Target, an FHA domain-containing protein from Buchananella hordeovulneris: MQCADGIIISQAHATILRPDREGKVSLIASGPRFEDGVAAAGLGVGFDVPGKPGAYGSLRAGESVSHPEVGTLTLLDVKVVETPPGQVGGGNLAVYCFRPTPTFDLDTDRLTWTKDQ

Starting design, a 69-residue minibinder: QIDLEGPRLRFDAAERVLTVESDEDLEVDAVVIDDIAFVEIDRKLFEIPIEELERGKVTLDGQEVPVEN

The predicted pose of the binder on its target:
């Protein structure tokens, strides 16, 4: 599982991340799970711009979704995290590679990234 | 009299823009991608088909949330 030219993102649960400096782009990870022993999750790119289409894919490990103005998200893995007692079901993490386009205005201070891999 | 208001949604179907409004200090966000609205409220993510938003309310985690168009 490689992300040599990208940024590894571990997304603790289904939150919306804003990778750009203006906060107009959203990254989402939905439903990280294992299907038949294979990591699976929905990954998507959305915009806070009226009428602008995003991109979403229901992915298995190694599959990708791309948007020409943002870049490519590739699902790498799902990590099972034991749910804290009593409150919320499912603590799985989606681990994916984000390869932004060369012109994307990435805000490295806004995201939590893992430099492993 | 203190009014406790839960989150409310505002959906512009023509522009495909969804906004979450709350009088409380809840962490809220939303984005529409294709025909699916993703709504984050208090670190939970809900997936709502945009056609359901046009009904004026939706049920999230057992709670009715009003939707203004």
């Amino acid at each position: 599982m490689q992300c040599a030219d990208g940024i590894i993102i571990s997304q603790a649960h289904a939150t919306i991340l804003r990778p750009d400096r203006e906060g107009k782009v959203s990254l989402i990870a939905s439903g990280p799970r294992f299907e038949d022993g294979v990591a699976a999750a929905g990954l998507g790119v959305g915009f806070d711009v009226p009428g602008k289409p995003g991109a979403y894919g229901s992915l298995r490990a190694g599959e990708s979704v791309s948007h020409p103005e943002v870049g490519t998200l590739t699902l790498l893995d799902v990590k099972v995290v034991e749910t804290p007692p009593g409150q919320v079901g499912g603590g799985n993490l989606a681990v994916y590679c984000f390869r932004p386009t060369p012109t994307f205005d990435l805000d490295t201070d806004r995201l939590t990234w893992t430099k492993d891999q | 009299q203190i009014d406790l208001e839960g989150p409310r949604l505002r959906f512009d179907a023509a522009e495909r823009v969804l906004t979450v409004e709350s009088d409380e200090d809840l962490e809220v966000d939303a984005v529409v991608i294709d025909d699916i609205a993703f709504v984050e409220i208090d670190r939970k993510l809900f997936e709502i088909p945009i056609e359901e938003l046009e009904r004026g309310k939706v049920t999230l985690d057992g709670q009715e949330v009003p939707v203004e168009n």

In the starting model, the binder laid its strands across a largely nonpolar target surface that included Ile16, Ile28 and the stretch from Gly44 to Gly46. The binder's Val31, Ile33 and Phe38 covered much of it, while the target's Arg18, Ser30 and Ile16 backbone offered polar partners and its Pro50 sat in a neighboring loop. Every structure and binding effect described here was predicted by computation, not measured. Each variant was compared with the parent sequence, meaning the best design up to that point.

## Variant 1: lysine 44 to isoleucine

The short version for lysine 44 to isoleucine: likely worse binding. The binder's Lys44, on strand 5, had no consistent target contact, yet the variant could not be placed reliably. The contacts did not explain this, though a greasy side chain may have suited an exposed position poorly. The edit was dropped.

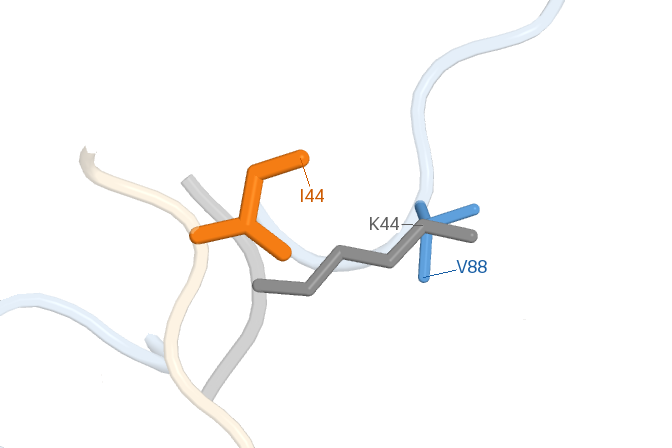
Lysine 44 to isoleucine near the target's Val88, with the old side chain gray, the new one orange and target residues blue. In every panel, a dashed line is a polar contact in that particular model; the text counts only contacts that most of the models share.

## Variant 2: glutamate 15 to tyrosine

Introduced into this binder, glutamate 15 to tyrosine was predicted to be neutral for binding. Both side chains rested against the target's Pro50 from a binder loop. Aromatic rings often pair well with proline, but this one found no additional partner, and Glu15 stayed.

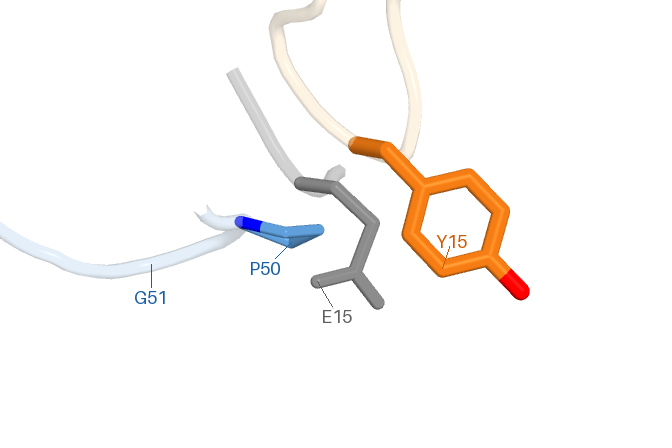
Glutamate 15 to tyrosine, with the target's Pro50 and Gly51.

## Variant 3: leucine 45 to alanine

For the binder carrying leucine 45 to alanine, predicted association was strongly favored over the parent sequence. Leu45, on strand 5, had touched the target's Ala14, Ile16 and Ser30, whereas Ala45 sat against Ala14 and Thr15.

Elsewhere, the binder's Val31 gained the target's Ile16 and Ile28, and the binder's Ile33 also reached Ile28, while its Phe38 lost the target's Tyr56. Leucine had probably acted as a wedge, and trimming it to a methyl group let the nonpolar surfaces settle together. This became the parent sequence.

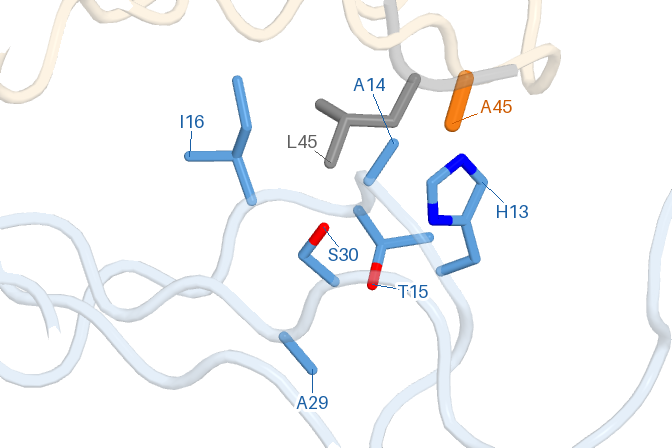
Leucine 45 to alanine, with the target's Ala14, Thr15, Ile16 and Ser30.

## Variant 4: phenylalanine 38 to tryptophan

The phenylalanine 38 to tryptophan variant looked like a far worse binder than the parent sequence in the predictions. Phe38, on strand 4, had nestled against the target's Ala14, Ile16 and Ile28. With tryptophan no dependable binding arrangement emerged, suggesting that the double ring was too large for the space. Phe38 was kept.

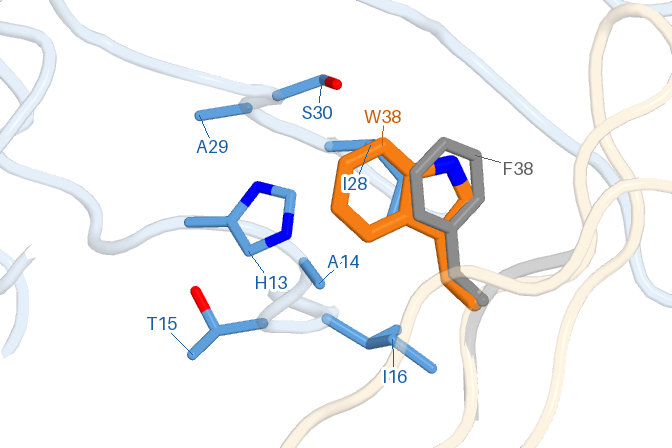
Phenylalanine 38 to tryptophan, overlaid on the parent's pose, with the target's Ala14, Ile16 and Ile28.

## Variant 5: glutamate 40 to aspartate

Our calculations indicated that glutamate 40 to aspartate disfavored complex formation. Glu40, on strand 4, had lain along the target's Thr15 and Ile16 and hydrogen-bonded to the Ile16 backbone. Asp40 only grazed Ile16. It kept the charge but, being one methylene shorter, apparently could not reach that backbone, and the edit was discarded.

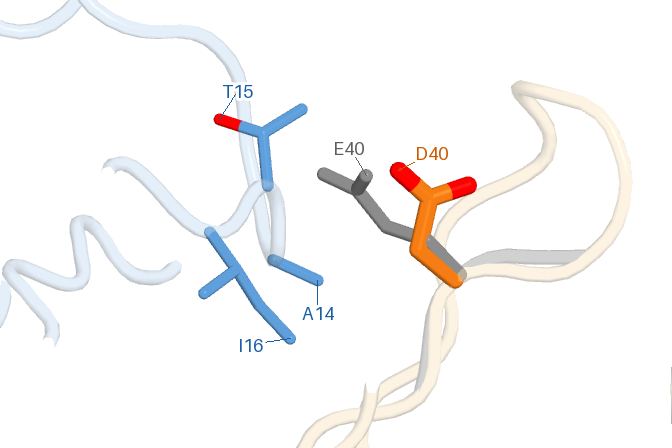
Glutamate 40 to aspartate, with the target's Ala14, Thr15 and Ile16.

## Variant 6: glutamate 40 to histidine

Predicted binding under glutamate 40 to histidine was severely impaired. Glutamate's contacts with the target's Thr15 and Ile16 gave way to an uncertain placement of the binder. Histidine can accept a hydrogen bond, but its rigid ring probably could not reproduce the geometry of a carboxylate on a flexible arm. The parent sequence stood.

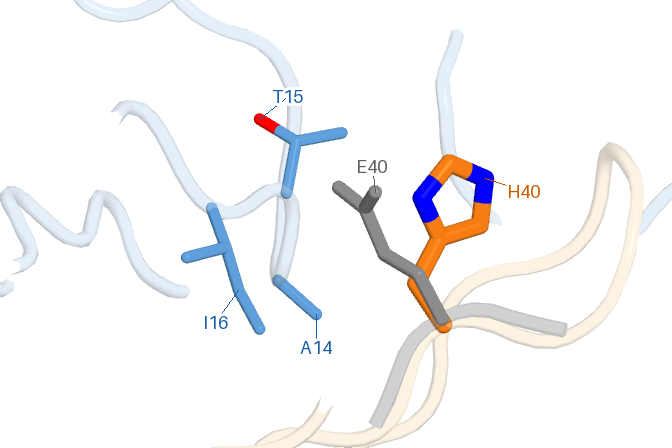
Glutamate 40 to histidine, with the target's Ala14, Thr15 and Ile16.

## Variant 7: glutamate 40 to serine

The short version for glutamate 40 to serine: likely much worse binding. Ser40 merely brushed the target's Ile16, losing the backbone hydrogen bond and the contact with Thr15. Serine lacks both glutamate's reach and its charge, which may be why it fared worse than aspartate. It was not adopted.

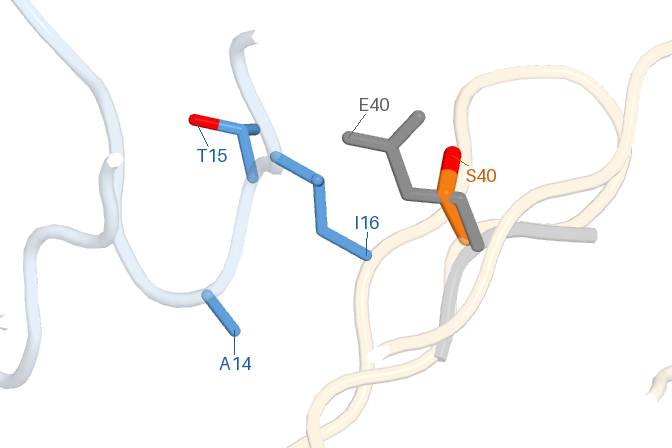
Glutamate 40 to serine, with the target's Ala14, Thr15 and Ile16.

## Variant 8: glutamate 47 to tryptophan

Introduced into this binder, glutamate 47 to tryptophan was a major setback for predicted binding. Glu47, on strand 5, had leaned on the target's His13 and hydrogen-bonded to its Ser30. The variant had no trustworthy bound structure, plausibly because a bulky ring replaced the acceptor for the serine hydroxyl. Glu47 remained.

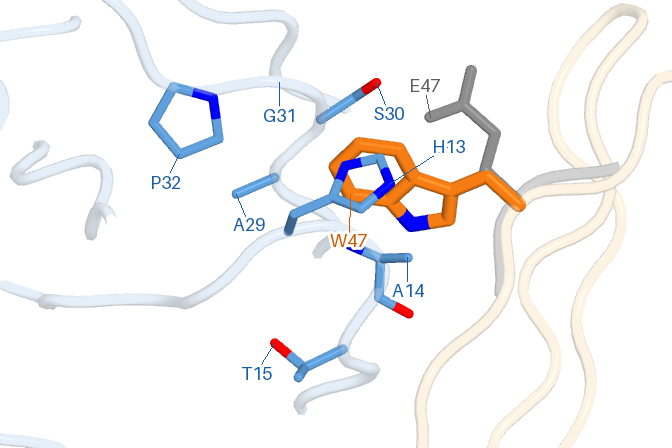
Glutamate 47 to tryptophan, overlaid on the parent's pose, with the target's His13 and Ser30.

## Variant 9: glutamate 40 to arginine

For the binder carrying glutamate 40 to arginine, modelled association was strongly disfavored relative to the parent sequence. No convincing complex formed. Arginine has ample length, but it is positive and donates hydrogen bonds, so it presumably could not replace glutamate as an acceptor at the target's Ile16 backbone. The edit was dropped.

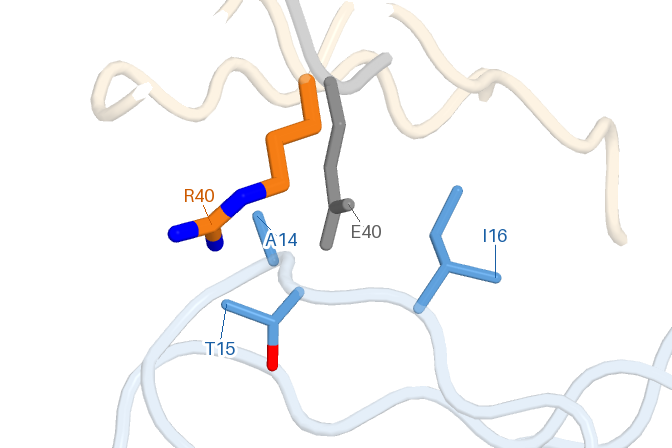
Glutamate 40 to arginine, with the target's Ala14, Thr15 and Ile16.

## Variant 10: aspartate 34 to glutamate

The aspartate 34 to glutamate variant looked like a better binder than the parent sequence in the models. From its binder loop, Asp34 had only skimmed the target's Tyr56, while Glu34 made full contact with it. The extra methylene probably supplied reach and some nonpolar surface to lay against the tyrosine, with no change in charge. The edit joined Ala45 in the parent sequence.

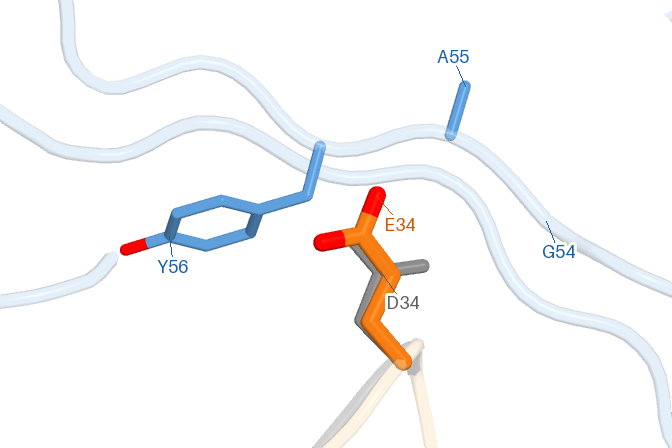
Aspartate 34 to glutamate, with the target's Gly54, Ala55 and Tyr56.

## Variant 11: glutamate 47 to arginine

Our calculations indicated that glutamate 47 to arginine strongly disfavored complex formation. Where glutamate had engaged the target's His13 and Ser30, arginine left the binder without a reliable position. Together with the tryptophan result, this suggested that the spot needed a hydrogen-bond acceptor, had little room for a larger side chain, or both. Glu47 was retained.

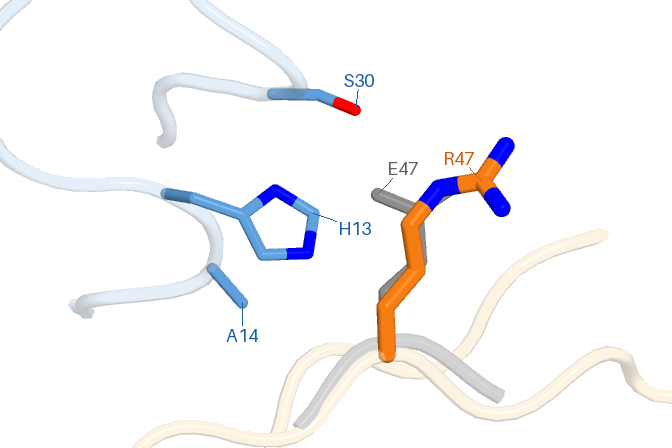
Glutamate 47 to arginine, overlaid on the parent's pose, with the target's His13, Ala14 and Ser30.

## Variant 12: alanine 45 to leucine

Computed binding under alanine 45 to leucine was badly impaired. The edit restored the original residue, now alongside Glu34, and alanine's fit against the target's Ala14 and Thr15 gave way to an unresolved binding mode. This supported the idea that leucine crowded this part of the target, and Ala45 stayed.

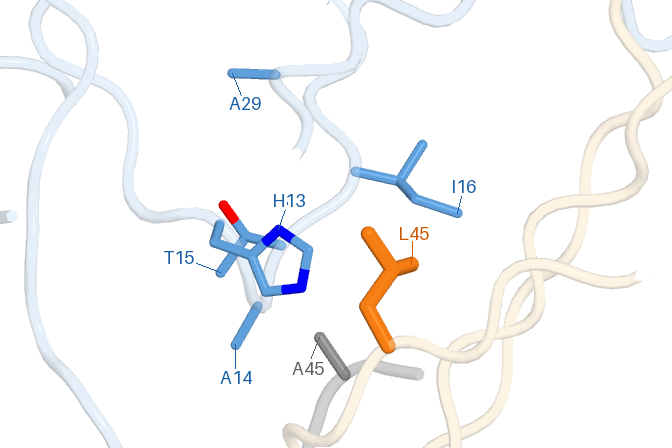
Alanine 45 to leucine, with the target's Ala14, Thr15 and Ile16.

## Variant 13: aspartate 29 to serine

The short version for aspartate 29 to serine: likely worse binding. Asp29, on strand 3, had contacted the target's Ile16 and formed a salt bridge with its Arg18. Ser29 made only glancing contact with either. Losing the charge pair was the most probable cause, and the edit was not kept.

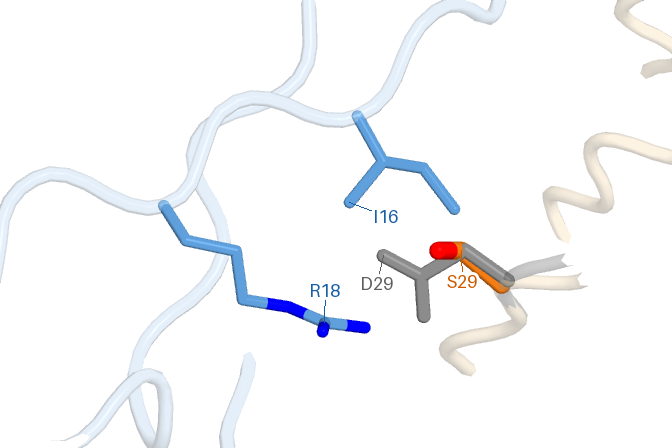
Aspartate 29 to serine, with the target's Ile16 and Arg18.

## Variant 14: valine 17 to phenylalanine

Introduced into this binder, valine 17 to phenylalanine was a predicted improvement for binding. Val17, on strand 2, had reached only the target's Pro50, but Phe17 spread across Asp48, Val49 and Pro50. The binder's Glu15 also gained a hydrogen bond to the backbone of the target's Gly51. The broad ring seemed to cover the loop more fully and may have steadied it for that bond. This variant became the parent sequence.

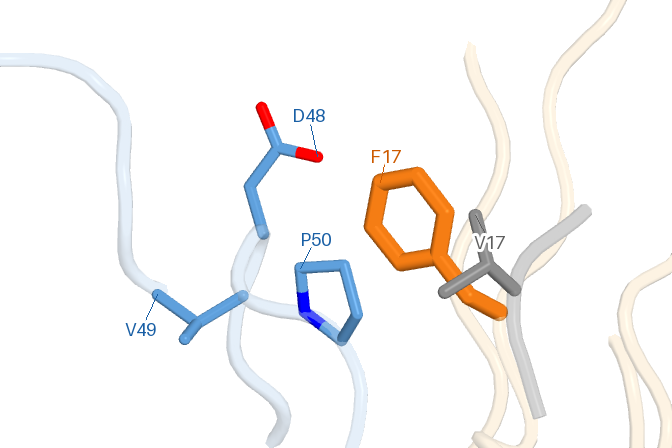
Valine 17 to phenylalanine, with the target's Asp48, Val49 and Pro50.

## Variant 15: lysine 44 to arginine

For the binder carrying lysine 44 to arginine, predicted association was on par with the parent sequence. Lys44 had no lasting target partner, and Arg44 just brushed the target's Gln117. Unlike isoleucine, arginine preserved a long, positive side chain, which may be why it was tolerated. With nothing gained, Lys44 stayed.

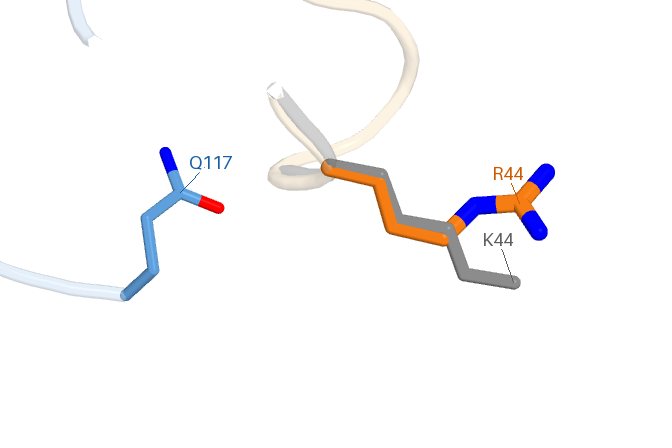
Lysine 44 to arginine, with the target's Gln117.

## Variant 16: arginine 43 to lysine

The arginine 43 to lysine variant looked like neither a better nor a worse binder in the calculations. Both residues made only marginal contact with the target's Gln117 from a binder loop, so exchanging one positive side chain for another apparently mattered little. Arg43 was left in place.

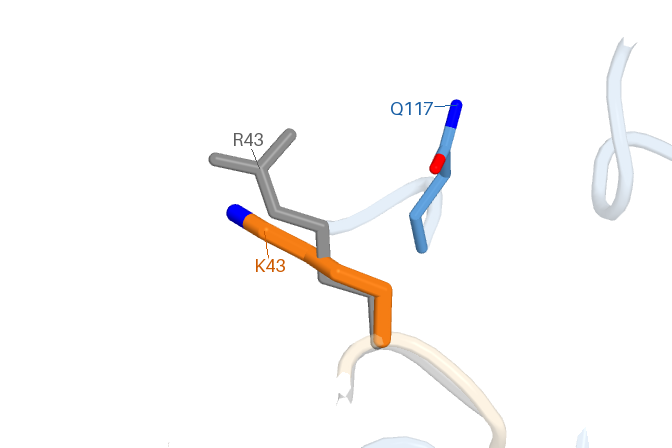
Arginine 43 to lysine, with the target's Gln117.

## Variant 17: phenylalanine 38 to leucine

Our calculations indicated that phenylalanine 38 to leucine disfavored complex formation. Leu38 still touched the target's Ala14, Ile16 and Ile28, but the binder's Val31 lost its contact with Ile28. Leucine probably underfilled the space that tryptophan had seemed to overfill, loosening the nonpolar cluster. Phe38 was kept.

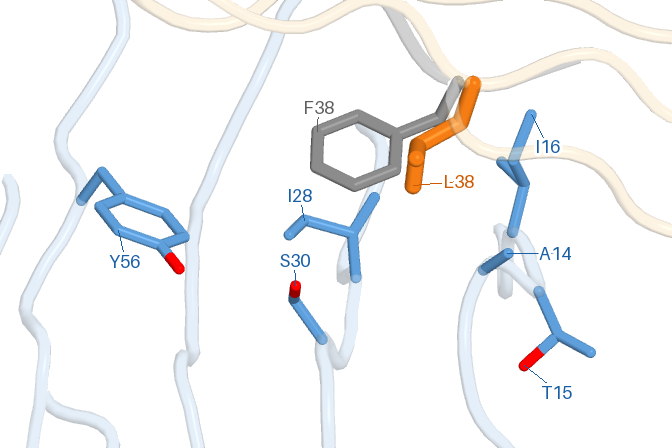
Phenylalanine 38 to leucine, with the target's Ala14, Ile16 and Ile28.

## What this target wants

The best design was variant 14, which combined leucine 45 to alanine, aspartate 34 to glutamate and valine 17 to phenylalanine. It was predicted to bind far better than the starting design, with a confidently modelled interface.

Final sequence: QIDLEGPRLRFDAAERFLTVESDEDLEVDAVVIEDIAFVEIDRKAFEIPIEELERGKVTLDGQEVPVEN

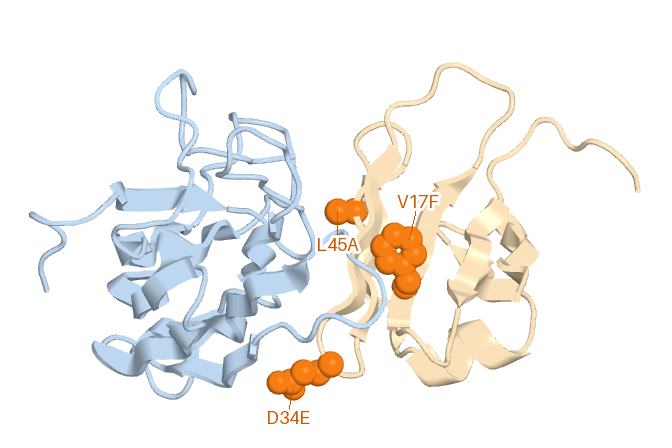
The final complex, with the target pale blue, the binder pale orange and side chains that differ from the start as orange spheres.

The predictions favored a closely fitted nonpolar center over the target's Ala14, Ile16 and Ile28. That meant phenylalanine at binder position 38, rather than leucine or tryptophan, and a small alanine at 45. The binder's Val31 and Ile33 extended this surface toward the target's Gly46, although neither was varied.

Around that center, the models favored acidic binder residues with the right reach. Asp29 paired with the target's Arg18, Glu47 bonded to its Ser30, and Glu40 bonded to its Ile16 backbone, also forming a salt bridge with its Lys115 in the final model. At the edges, the predictions preferred glutamate at binder position 34 against the target's Tyr56, and phenylalanine at 17 across the Pro50 loop.

Tyrosine at binder position 15 and swaps between lysine and arginine at 43 and 44 made little predicted difference. The calculations argued against extra bulk at 38 or 45, isoleucine at 44, removing the charge at 29, and every replacement tried for the glutamates at 40 and 47.